Our target is UPF0297 protein SGO_2042 from Streptococcus gordonii.

Here is its sequence: MGFTDETVRFNLDDSNKKEISETLTDVYTSLNEKGYNPINQIVGYVLSGDPAYVPRYNNARNQIRKYERDEIVEELVRYYLKGQGIDL

And here is the minibinder we start from: NSSPAEDAALFAEIERRLRELTKDLTSPVDVFKAALELAPEIVLEAKAAGEKDLLKVIRLFAKAYIIVLRERLRKRGVDREEWLKEQQRQAAQ

Every structure and every outcome we discuss is computed rather than measured.

The first trial makes the edit A39L, in the binder's second helix. The predicted interaction loses a great deal of strength against the starting design. The alanine rests against the target's V77, and with leucine in its place the binder can no longer be positioned on the target with any confidence. That leaves us no new contacts to inspect, but the likely problem is a side chain too large for the space. We keep the alanine.

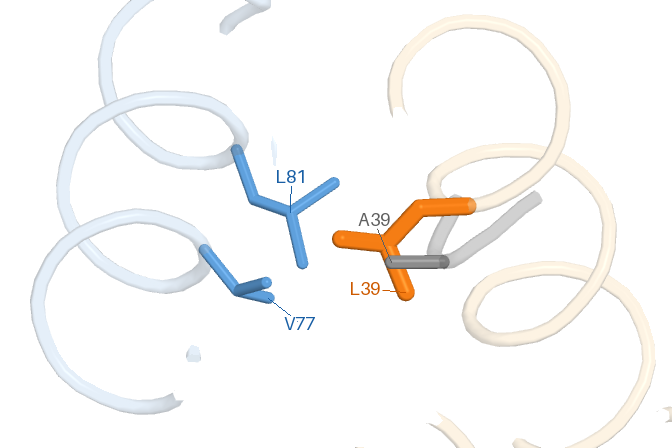
Here is A39L, with the old side chain in gray, the new one in orange, and the target's V77 and L81 in blue. Throughout, dashed lines are the polar contacts of just the one model drawn; only those that persist from model to model count as bonds in the text.

Next comes R80L, in the binder's fourth helix. With this edit, the complex is predicted to form more readily. The arginine makes a salt bridge with the target's D50, whereas the leucine lies against the target's L47 and S48. Binder R70 gains hydrogen bonds to the backbone of those same residues, and binder L84 meets target G44, although the binder's L73 and W83 let go of target L47 and Y53, respectively. The new arrangement seems to be worth more than the salt bridge, and we carry R80L forward.

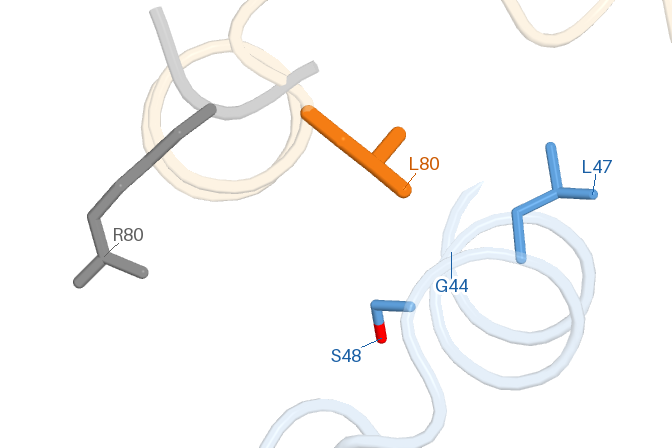
This is R80L beside target G44, L47 and S48, with the old binder laid onto the new pose.

In the binder's third helix, we try I66N. This variant's predicted affinity is lower than that of the best design so far. The isoleucine fits among the target's V46, R69, D70 and V73, while asparagine offers just a hydrogen bond to D70. Binder R70 also loses its hydrogen bond to target L47. A polar amide is probably poor compensation for that much nonpolar packing, so the isoleucine stays.

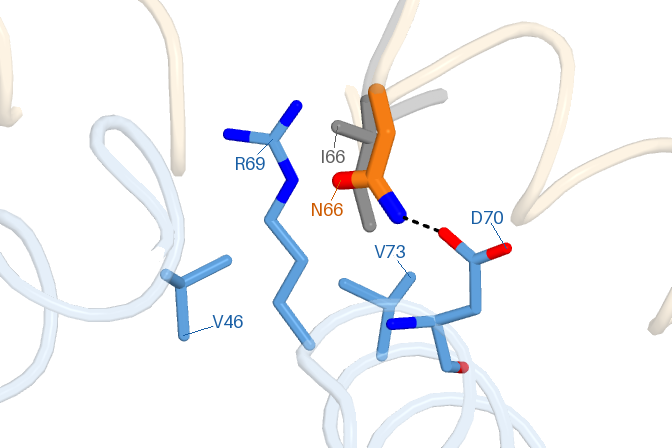
We see I66N among target V46, R69, D70 and V73.

Now take W83M, in the fourth helix. If this edit goes ahead, the best design so far is expected to remain the better binder. The tryptophan leans on the target's N40, but methionine finds no lasting contact, and binder A91 comes away from target Y36. New contacts elsewhere include binder E81 approaching target D50, both negatively charged. A flexible chain apparently cannot stand in for the broad, rigid ring, and we keep W83.

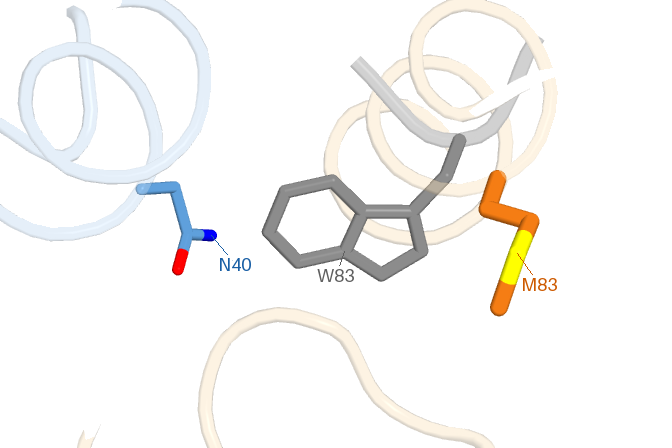
W83M is shown next to target N40.

Back in the third helix, the edit is R70M. The modelled interaction is far weaker than that of the best design so far. The arginine sits near the target's R69, so methionine removes a pairing of like charges, and it still touches target L47. But it cannot donate the arginine's hydrogen bonds to the backbone of target L47 and S48. Those bonds seem to matter much more than the repulsion. R70 stays.

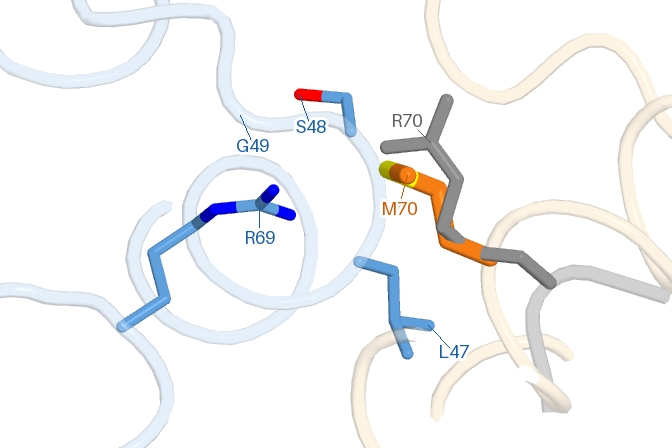
Here is R70M with target L47, S48, G49 and R69.

The next trial is L84R, in the fourth helix. Upon this edit, the complex is predicted to form much more readily. The leucine touches the target's G44 and Y53. Arginine lies along target A52 and Y53, has a backbone hydrogen bond with Y53, and forms a salt bridge with D50, the target charge that binder position 80 left behind. Binder L80 also gains a backbone hydrogen bond with Y53, and binder W83 settles against target G44 and Y53. Arginine plausibly suits this spot because its long stem can pack while its tip pairs with the acid. L84R joins R80L in the best design so far.

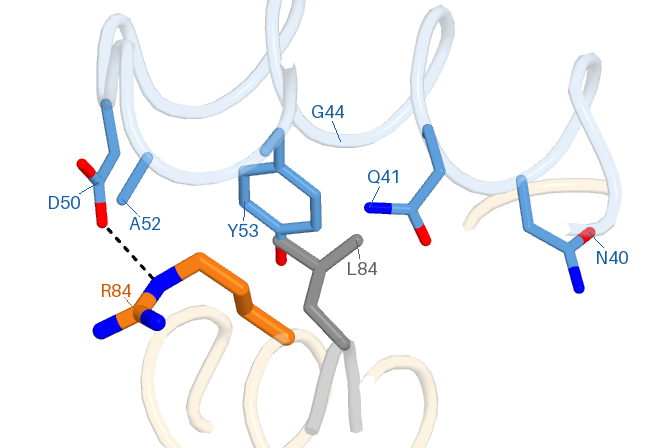
L84R appears with target N40, Q41, G44, D50, A52 and Y53.

Next door on the binder, we try W83H. Predicted affinity for this variant is far lower than for the best design so far. By now the tryptophan spans the target's N40, G44 and Y53. Histidine makes a hydrogen bond to Y53 but gives up that packing, and the salt bridge from binder R59 to target E74 goes too. Together with the methionine result, this suggests that the site needs the large surface of tryptophan, which we retain.

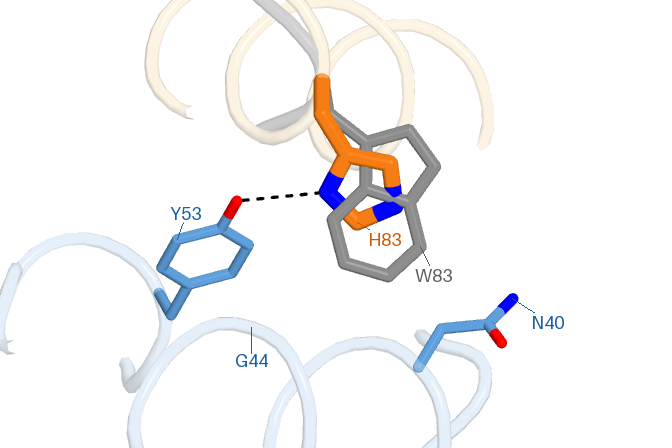
This view shows W83H with target N40, G44 and Y53.

We move to the second helix for V29R. If we make this edit, the best design so far is predicted to bind better than the variant. The valine sits against the target's N40 and V43. Arginine reaches target I39 and hydrogen bonds to N40, but leaves V43, while binder L36 parts from target Y80. A compact nonpolar side chain appears to fit better here, so we stay with valine.

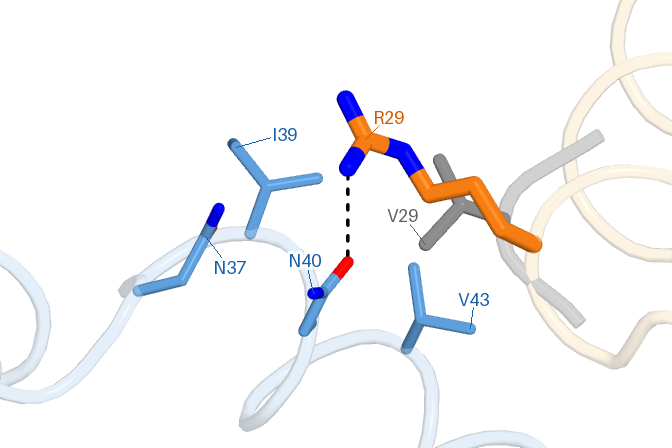
V29R is drawn with target N37, I39, N40 and V43.

Further along that binder helix comes V43L. The computed interaction loses strength against the best design so far. Valine and leucine both touch the target's L81, so the differences lie with their neighbours. Binder A39 loses target V77 and binder L44 loses target I86, though binder E37 picks up target Y80. The extra bulk may nudge the helix out of its seat. We leave this edit behind.

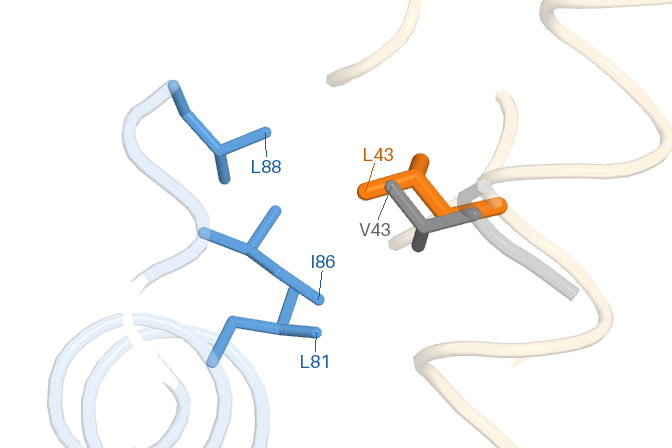
Here is the binder's V43L beside target L81, I86 and L88.

Now consider L55S, in the third helix. With serine, the complex is predicted to form about as readily as before. The leucine only grazes the target's R78 and L88. Serine hydrogen bonds to R78, and binder I58 gains contact with that residue, but binder R59 loses its salt bridge to target E74. The gains and losses may cancel, and the best design so far is unchanged.

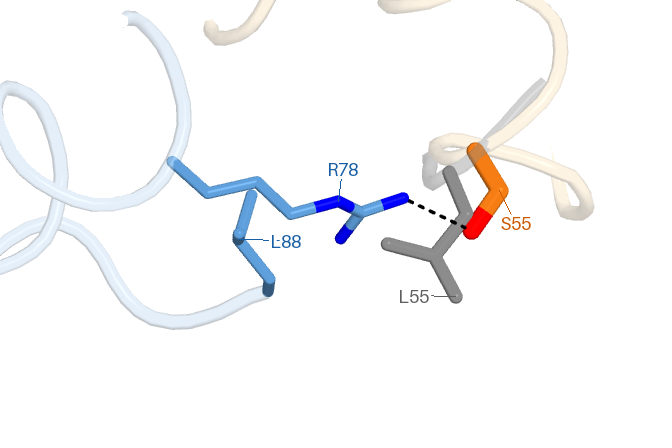
We see L55S near target R78 and L88.

At the same position, we try L55Y. This variant's predicted affinity is similar to that of the best design so far. Tyrosine makes fuller contact with the target's R78 and L88 than leucine does, to no evident benefit. Since a small polar residue and a large aromatic one fare alike, this position probably contributes little. We keep the leucine.

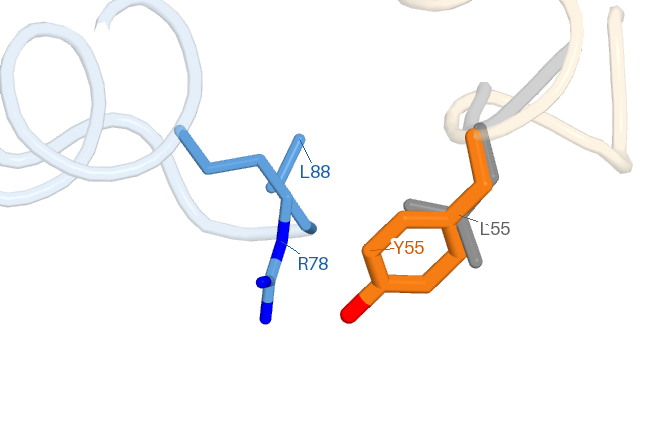
L55Y is shown with target R78 and L88.

Still in the third helix, the edit is K63N. If it goes ahead, we expect a weaker binder than the best design so far. The lysine lies against the target's D70 and forms a salt bridge with it. Asparagine, shorter and neutral, hardly reaches that residue, and binder R70 loses its hold on target S48. Both reach and positive charge seem useful here, so K63 remains.

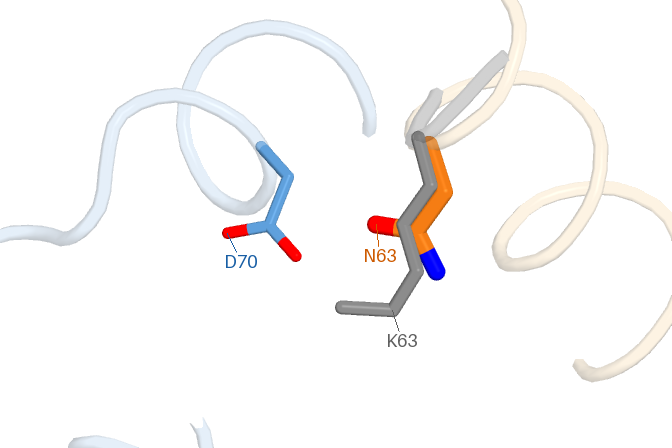
This is K63N next to target D70.

We return to binder position 66 with I66V. The modelled interaction keeps about the strength of the best design so far. Valine holds on to the target's R69 and D70 but not its V46 and V73, while binder L73 gains contact with target L47. Set beside asparagine, this suggests that staying nonpolar matters more here than keeping every contact. With no clear gain, we continue with isoleucine.

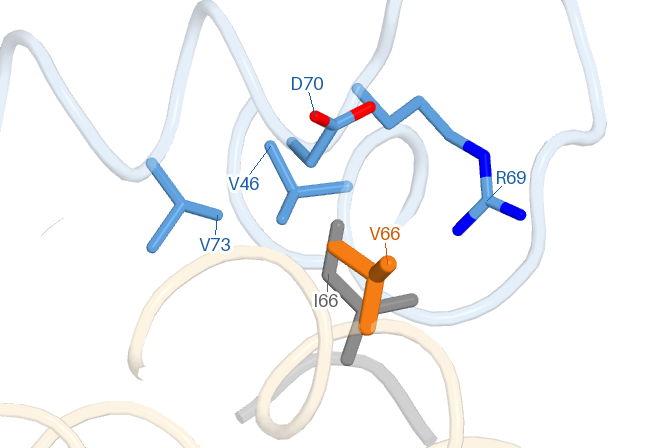
I66V appears among target V46, R69, D70 and V73.

In the second helix, the next trial is E37M. After this edit, the complex is predicted to form about as readily as it did. The glutamate just brushes the target's Y80. Methionine rests properly on that ring, but binder L36 loses its own contact with it. One nonpolar contact seems simply to replace another, and we do not take up the edit.

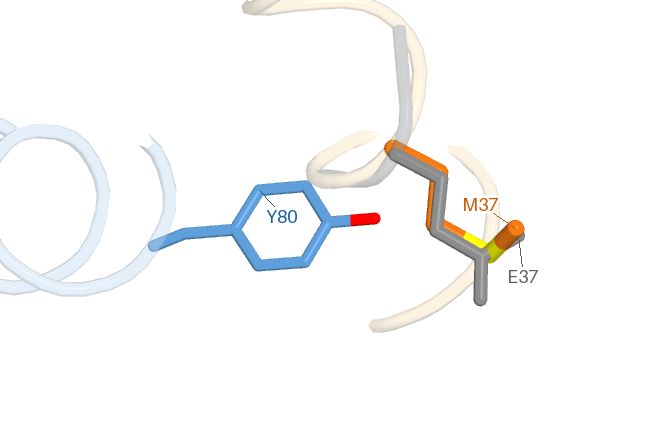
Here is E37M beside target Y80.

Over in the fourth helix, we try E81D. The variant's computed affinity is about level with that of the best design so far. The glutamate has no consistent partner on the target. Aspartate puts its negative charge near the target's D50, which might look unfavorable, but any repulsion appears too small to matter. We keep E81.

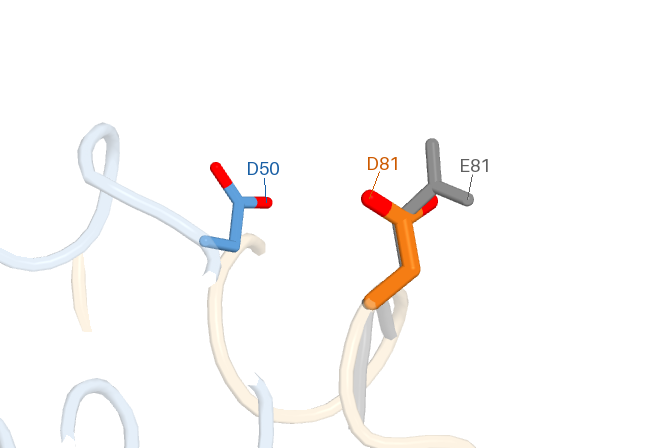
E81D is drawn with target D50.

Now take L69A, in the binder's third helix. If this edit goes ahead, the variant is predicted to outperform the best design so far as a binder. Alanine touches the target's L47 just as leucine does. Around it, binder Y65 gains contact with L47, binder R70 recovers its hydrogen bond to the L47 backbone, and binder I58 meets target R78. In exchange, binder F32 loses target V46 and L47, and binder A39 loses target V77. The smaller side chain may let the third helix seat more closely. We carry L69A forward.

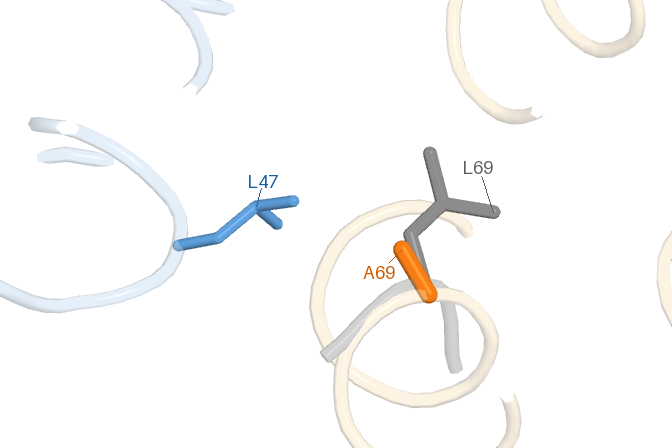
We see L69A next to target L47.

In the second helix, the edit is K47I. The predicted interaction holds roughly the strength of the best design so far. The lysine donates a hydrogen bond to the backbone of the target's D87. Isoleucine makes no stable contact, and binder P40 loses target I86. The contacts do not explain why these losses cost so little. The lysine stays.

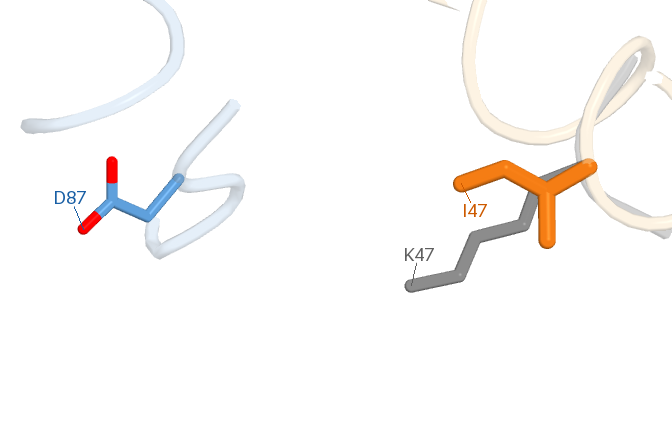
This view shows K47I with target D87.

The best design overall carries R80L, L84R and L69A, and it is predicted to bind far better than the one we started with.

Here is its sequence: NSSPAEDAALFAEIERRLRELTKDLTSPVDVFKAALELAPEIVLEAKAAGEKDLLKVIRLFAKAYIIVARERLRKRGVDLEEWRKEQQRQAAQ

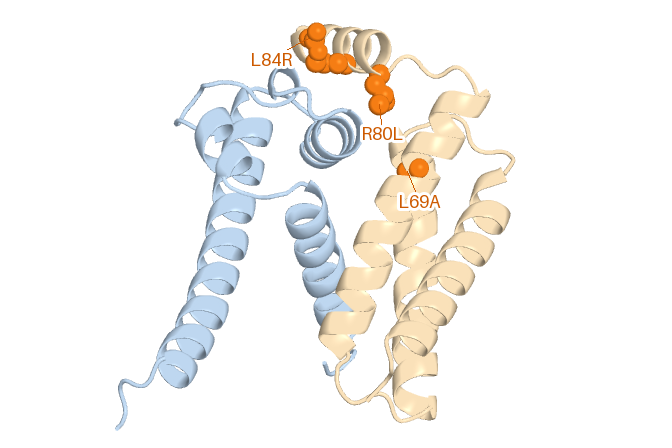
The whole final complex has the target in pale blue and the binder in pale orange, with the side chains that differ from the start as orange spheres.

So what does this target want from a binder? In the predicted complex, the binder's F32, L36, P40, I58, F61, A62 and Y65 form a largely nonpolar face over target residues that include V43, V73, V77, Y80 and L81, though no trial tests those positions. Around that face, the predictions favor compact nonpolar side chains on the binder: alanine at 39 and 69, valine at 29 and 43, and isoleucine or valine at 66. In the fourth helix they favor leucine at 80, against target L47 and S48, and tryptophan at 83, across target N40, G44 and Y53.

They also favor long, positive side chains with specific partners: binder K63 for target D70, binder R70 for the backbone at target L47, and binder R84 for target D50 and Y53. Binder positions 37, 47, 55 and 81 tolerate the edits tried. What the predictions tell us to avoid is extra bulk at 39 or 43, a polar replacement at 29 or 66, a smaller residue at 83, and giving up the salt bridge at 63 or the hydrogen bonding at 70.